# Fitting an antibody to the cysteine loop of a NifU family protein

A proline sits in an acidic loop, with a cysteine just before it and another just beyond. It lies at the heart of the site on our target, a NifU family protein from an Actinomycetes bacterium, and our binder is an antibody Fv with a heavy and a light chain. Every structure and binding outcome here is computed, and none is measured.

Target sequence: MSEQATLIEGNLTDLSTALAADGYRLSVADVSAHGLRLDIEALSDACPDCLVPPPVMETIVRAAIPDADRFTTIDITYPEAATTHG

Starting antibody: VH: QVQLVQSGAEVKKTGSSVKVSCKASGYDFTKYFTHWVRQAPGQALEWMGHFHAKYGTTKYNDKFKGRVTLTVDRSMSTAYMELSSLRSEDTAMYYCKTGPQFPYYWGQGTMVTVSS VL: DIVMTQSPDSLAVSLGERATINCKSSQSLLKSAFGADALTWYQQKPGQPPKLLIYWASLLYSGVPDRFSGSGSGTDFTLTISSLQAEDVAVYYCQNYHRHTSTFGQGTKVEIK

Numbering runs sequentially along each chain. At the start, heavy Phe33, His35 and His50 surround that proline, target Pro48, while the light chain reaches from the loop toward the target's helices. Each design is compared with the incumbent, the best so far.

## The helical patch and the rim

What happens with heavy Tyr32His / light Phe34Tyr? Predicted binding is improved, and both changes enter the incumbent. Light Tyr34 keeps the phenylalanine's contacts with target Leu15, Leu19, Val52 and Ile60, and its hydroxyl adds a hydrogen bond to Asp22. Heavy His32 only grazes target Glu80, where the tyrosine rested. The hydroxyl is a plausible source of the gain, though neither change is tested alone.

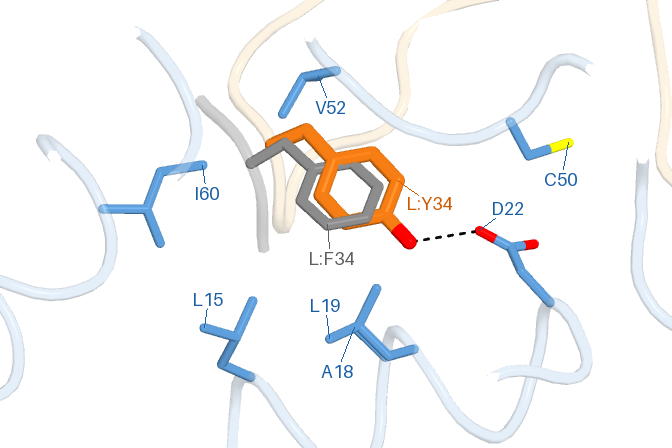
Light Phe34Tyr among target Leu15, Leu19, Asp22, Val52 and Ile60, with the old side chain gray, the new one orange and the target blue. Only one of the repeated predictions is pictured each time, with dashes for its possible hydrogen bonds; only those that persist from model to model count as bonds in the text.

How does heavy His52Asp / light Ala36Val fare? The predicted effect is negative. The original residues only brush target Ala42 and Val52, respectively, and the new complex cannot be placed reliably. An acid may be unwelcome on this acidic target, or valine may crowd its neighbors.

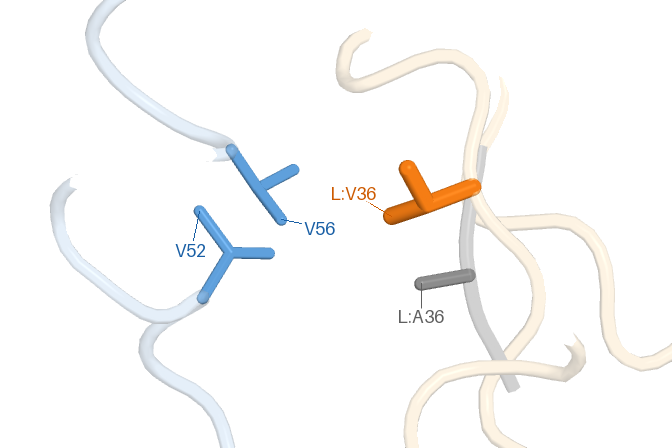
Light Ala36Val near target Val52 and Val56.

What about heavy Thr57Glu / light Arg99Ser? Predicted binding is reduced. Heavy Thr57 hydrogen-bonds to the backbone of target Ser44, which glutamate scarcely reaches, and light Ser99 gives up the arginine's faint contact with target Cys47. Heavy Phe33 also leaves target Ala46. The lost hydrogen bond may matter, but either change could contribute.

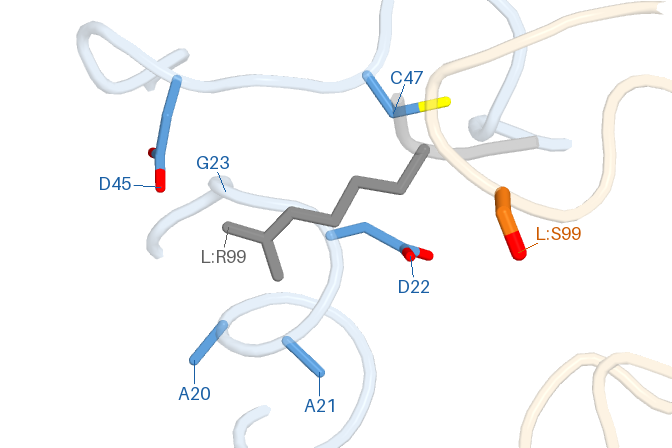
Light Arg99Ser near target Asp22, Asp45 and Cys47.

## Around target Leu51 and Val52

What does light Trp56Val do? Its predicted effect is strongly negative. Tryptophan spreads across target Cys50, Leu51 and Val52 and donates a hydrogen bond to the Leu51 backbone. With valine, no dependable arrangement emerges, presumably because a small aliphatic group supplies neither the surface nor the donor.

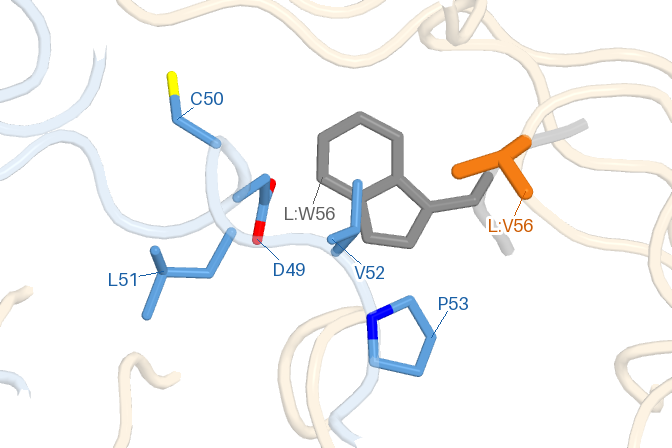
Light Trp56Val beside target Cys50, Leu51 and Val52.

And heavy Gln101Asp? Predicted binding is reduced. Glutamine lies against target Leu51 and hydrogen-bonds to its backbone, whereas the aspartate complex has no trustworthy geometry. Aspartate is shorter, lacks a side-chain donor and brings negative charge near target Asp49 and Glu80, any of which could hurt.

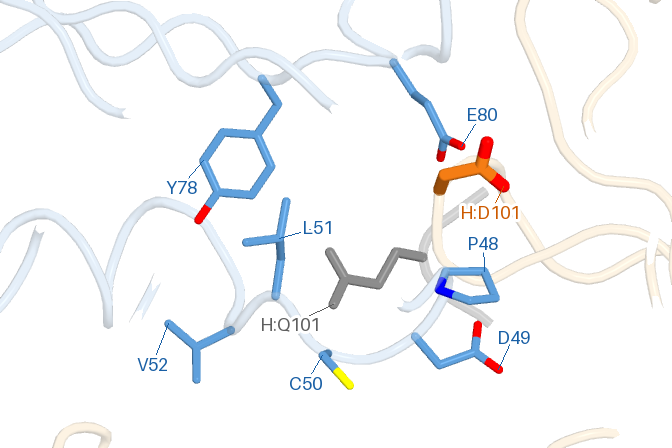
Heavy Gln101Asp, laid onto the earlier design's pose, near target Asp49, Leu51 and Glu80.

Where does heavy Lys31Arg / light Trp56Phe take us? The predicted effect is negative. Heavy Arg31, like the lysine, stays at the fringe of target Glu80. Light Phe56 still covers target Leu51 and Val52 but loses Cys50 and the backbone hydrogen bond. Although the changes come together, the smaller loss than with valine suggests that a ring does part of tryptophan's job.

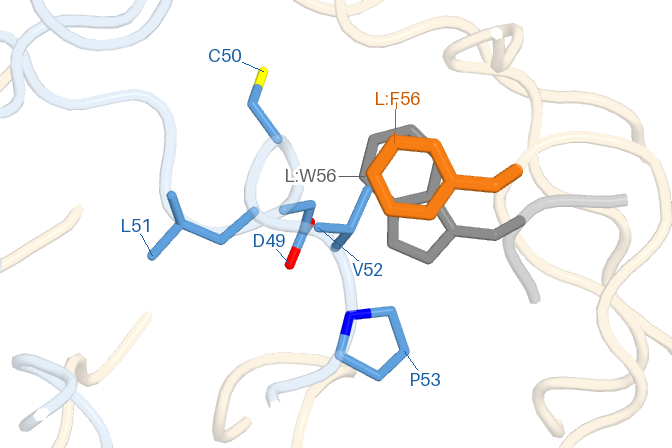
Light Trp56Phe beside target Cys50, Leu51 and Val52.

What follows from light Tyr34His? Predicted binding is greatly reduced, and the complex becomes too uncertain to interpret. Tyrosine fills the nonpolar patch of target Leu15, Leu19, Val52 and Ile60 while bonding to Asp22. Phenylalanine also occupies this patch, so histidine is probably too small and polar for it.

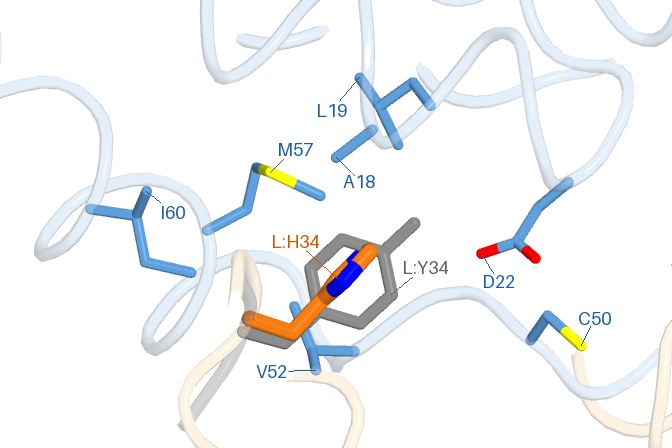
Light Tyr34His near target Leu19, Asp22, Val52 and Ile60.

## The proline loop and target Glu80

What comes of heavy Gly99Thr / light Tyr97Phe? Predicted binding is greatly improved, making this the incumbent. Where glycine merely skims target Asp49, heavy Thr99 presses against Pro48 and hydrogen-bonds to Glu80. Light Phe97 retains target Asp49 and adds Cys50, and heavy Phe102 meets target Ala82. A snugger fit around the loop is the likely reason, with the credit undivided.

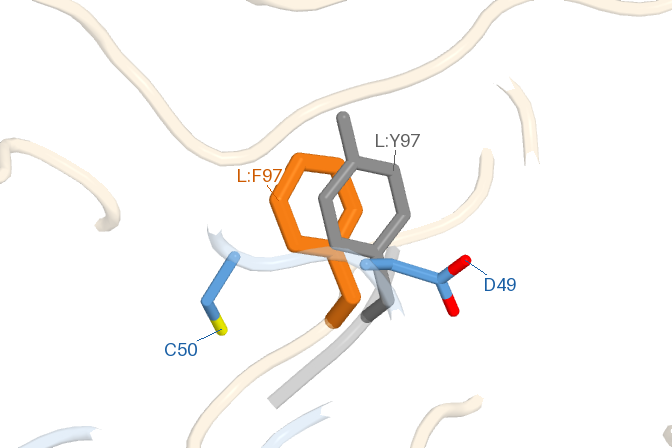
Light Tyr97Phe beside target Asp49 and Cys50.

How does the interface respond to heavy Phe33Leu? The predicted effect is negative. Phenylalanine spans target Ala46, Pro48 and Glu80, but leucine keeps only Pro48, and heavy His35 and His50 both lose hold of that proline. The flat ring seems to organize the whole cradle.

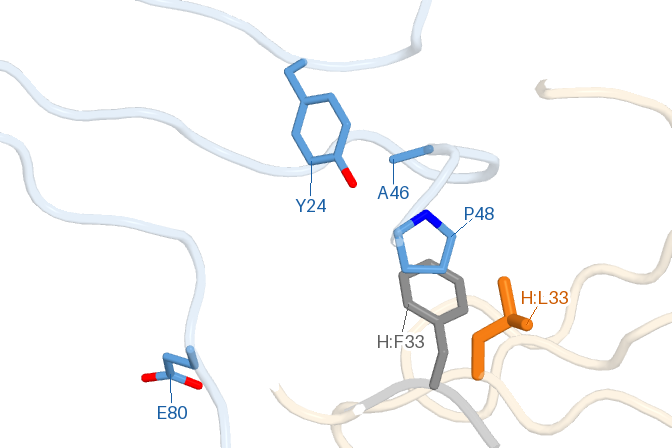
Heavy Phe33Leu near target Ala46, Pro48 and Glu80.

Does heavy Gly26Ser make a difference? Predicted binding is essentially unchanged, so the incumbent stays. Glycine has no lasting contact, and serine just brushes target His85, apparently too peripheral to matter.

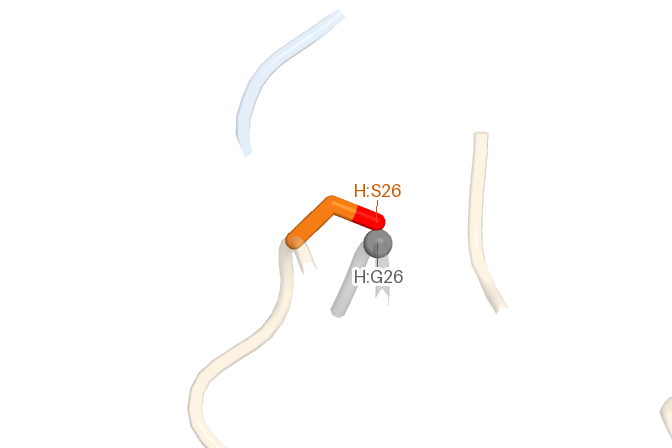
Heavy Gly26Ser, with no target residue close enough to be drawn.

What should we expect from light Leu59Ile / light Phe97Pro? Predicted binding is reduced. Light Ile59 meets target Pro53 just as leucine does. Light Pro97 keeps target Asp49 but loses Cys50, and heavy Thr99 drops its bond to target Glu80. Proline, which removes the aromatic ring and constrains the backbone, is the likelier cause.

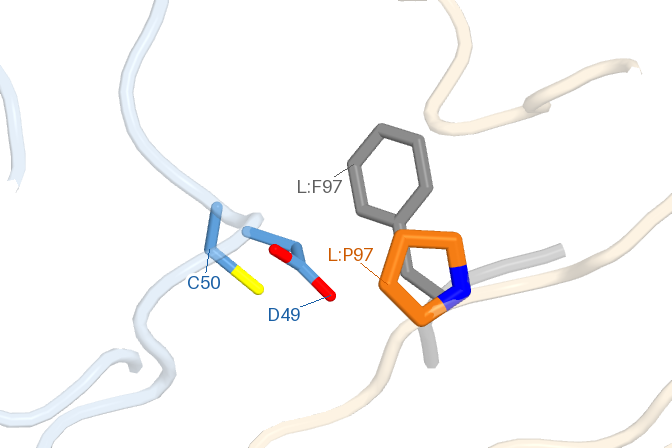
Light Phe97Pro beside target Asp49 and Cys50.

## Between target Ala42 and Ala81

What is the effect of heavy His52Phe? The predicted effect is positive, and phenylalanine joins the incumbent. Histidine makes no persistent contact here, while the new ring lies against target Ala42 and Ala81. Heavy His32 and Phe33 reach Ala81 too. Covering these small nonpolar residues appears to outweigh the losses, which include the bond from heavy Thr99 to target Glu80.

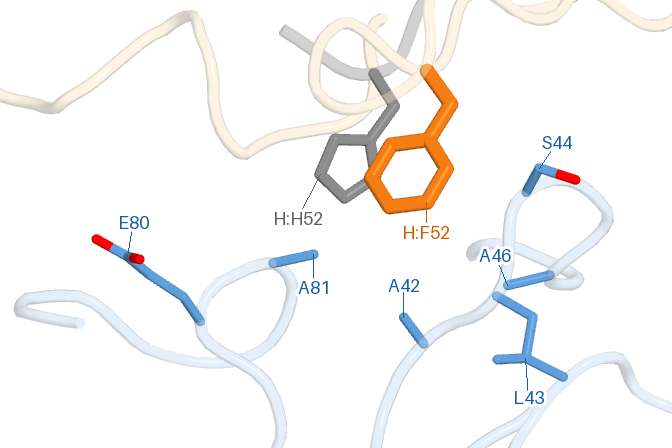
Heavy His52Phe near target Ala42 and Ala81.

How about heavy Phe33Tyr / heavy Phe52Leu? Predicted binding is reduced. Heavy Tyr33 keeps target Pro48 and Ala81 but loses Ala46. Heavy Leu52 holds Ala81 without reaching Ala42, and heavy Tyr55 loses its hydrogen bond to the Ala42 backbone. Either change could be loosening this corner.

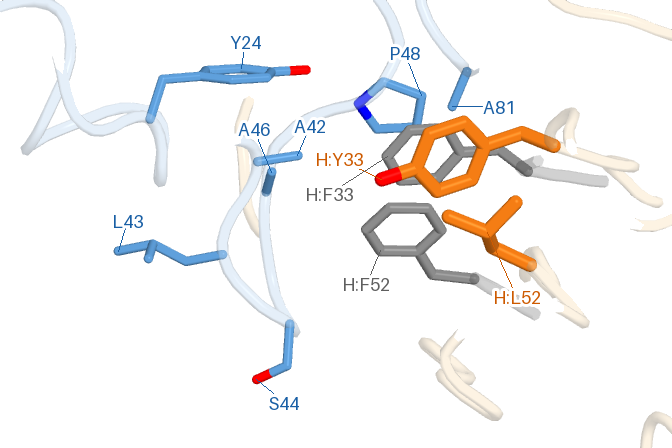
Heavy Phe33Tyr / heavy Phe52Leu near target Ala42, Ala46, Pro48 and Ala81.

## The antibody's first and third loops

What does heavy Tyr104Ser / light Ser102Arg bring? Predicted binding is about the same, and neither change is kept. Heavy position 104 stays off the target. Light Arg102 forms a salt bridge with target Asp49 that serine lacks, but heavy Gln101 loses its bond to the target Leu51 backbone, perhaps canceling any gain.

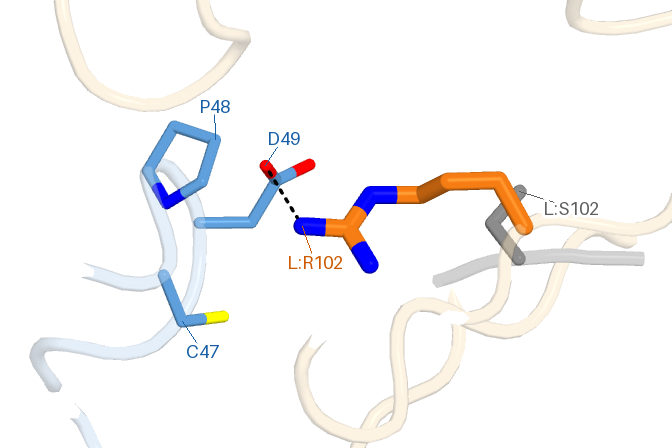
Light Ser102Arg near target Cys47, Pro48 and Asp49.

And if we make heavy Phe33Tyr / heavy Pro103Gln? The predicted effect is negative. Heavy Tyr33 gains a hydrogen bond to the target Ala46 backbone and keeps Pro48, but loses Ala81. Heavy Gln103 abandons the proline's contact with target Thr84, while heavy Thr99 leaves Pro48 and Gln101 loses its Leu51 bond. Tyrosine is never tested alone here, so its share is uncertain.

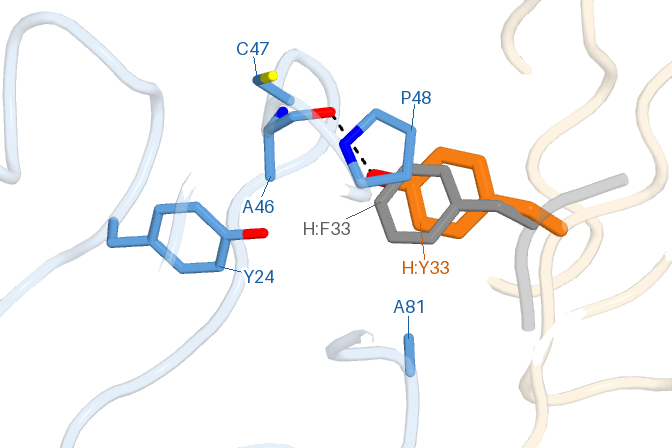
Heavy Phe33Tyr near target Ala46, Pro48 and Ala81.

What does heavy Tyr104Ser do by itself? It leaves predicted binding much as it was, and the incumbent stands. Neither side chain engages the target. This suggests that the earlier pairing with light Arg102 hid no substantial benefit from the salt bridge.

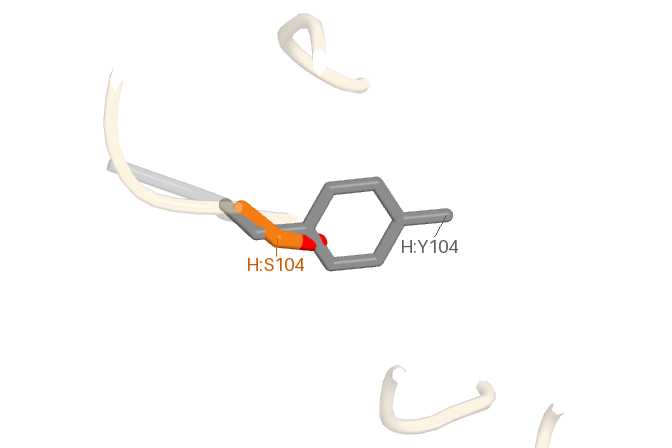
Heavy Tyr104Ser, with no target residue near enough to show.

How does heavy Asp28Asn / heavy Phe33Leu turn out? The predicted effect is strongly negative. Heavy Asn28 removes a like charge near target Glu80 and only skims His85. Heavy Leu33 again keeps just Pro48, losing target Ala46 and Ala81, and heavy His35 leaves the proline. Leucine's earlier result makes it the main suspect, though asparagine may add to the loss.

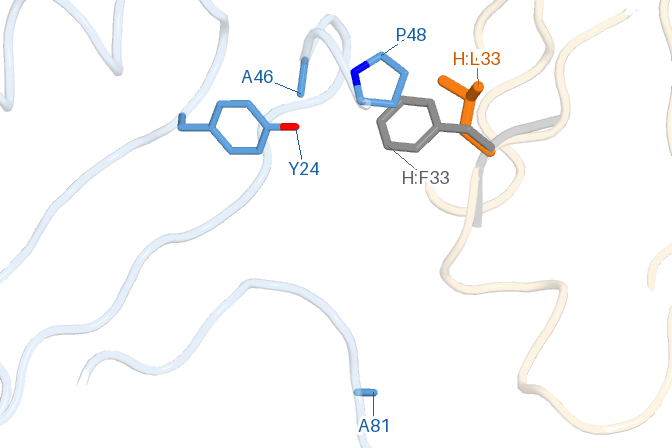
Heavy Phe33Leu near target Ala46, Pro48 and Ala81.

What about heavy Thr34Ile / light Leu60Arg? Predicted binding is effectively unchanged, and the pair is not adopted. Neither position holds a contact with the target before or after, which probably explains the indifference.

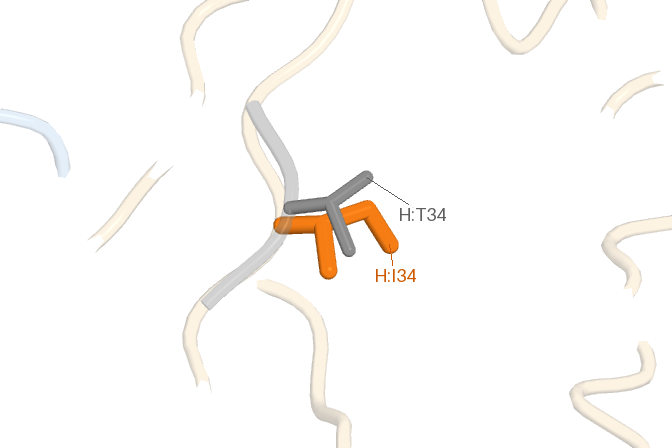
Heavy Thr34Ile, with no target residue within drawing range.

## The whole interface

The best design carries heavy Tyr32His / His52Phe / Gly99Thr and light Phe34Tyr / Tyr97Phe. Its predicted binding is greatly improved over the start, and its interface is modelled with confidence.

Final antibody: VH: QVQLVQSGAEVKKTGSSVKVSCKASGYDFTKHFTHWVRQAPGQALEWMGHFFAKYGTTKYNDKFKGRVTLTVDRSMSTAYMELSSLRSEDTAMYYCKTTPQFPYYWGQGTMVTVSS VL: DIVMTQSPDSLAVSLGERATINCKSSQSLLKSAYGADALTWYQQKPGQPPKLLIYWASLLYSGVPDRFSGSGSGTDFTLTISSLQAEDVAVYYCQNFHRHTSTFGQGTKVEIK

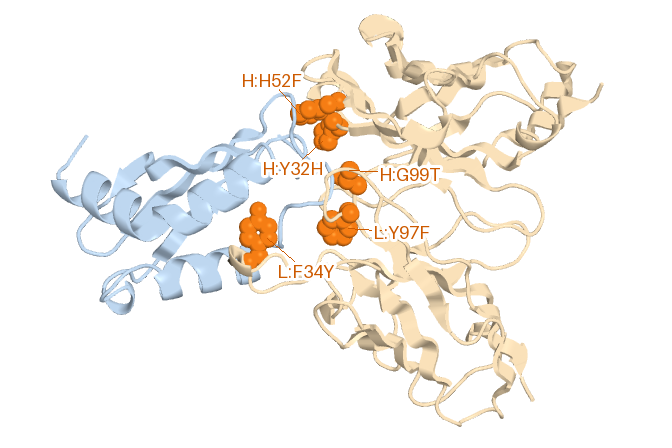
The final complex, with the target pale blue, the binder pale orange and side chains that differ from the start as orange spheres.

So what does this target want? The predictions favor large rings on its nonpolar surfaces: heavy Phe33 on target Pro48, heavy Phe52 across Ala42 and Ala81, light Trp56 over Cys50 to Val52, and light Tyr34 in the helical patch, with its hydroxyl toward Asp22. Heavy Thr99 and light Phe97 are favored as a pair around the cysteine loop. Neutral hydrogen bonds to the target backbone, from heavy Thr57, heavy Gln101 and light Trp56, also appear worth preserving.

The predictions argue against shrinking those rings or adding acids at the interface, since every design with a new acid loses ground. An extra salt bridge to target Asp49 brings no evident gain, and neither do changes at heavy 26, 34 and 104 or light 60, which have little or no contact with the target.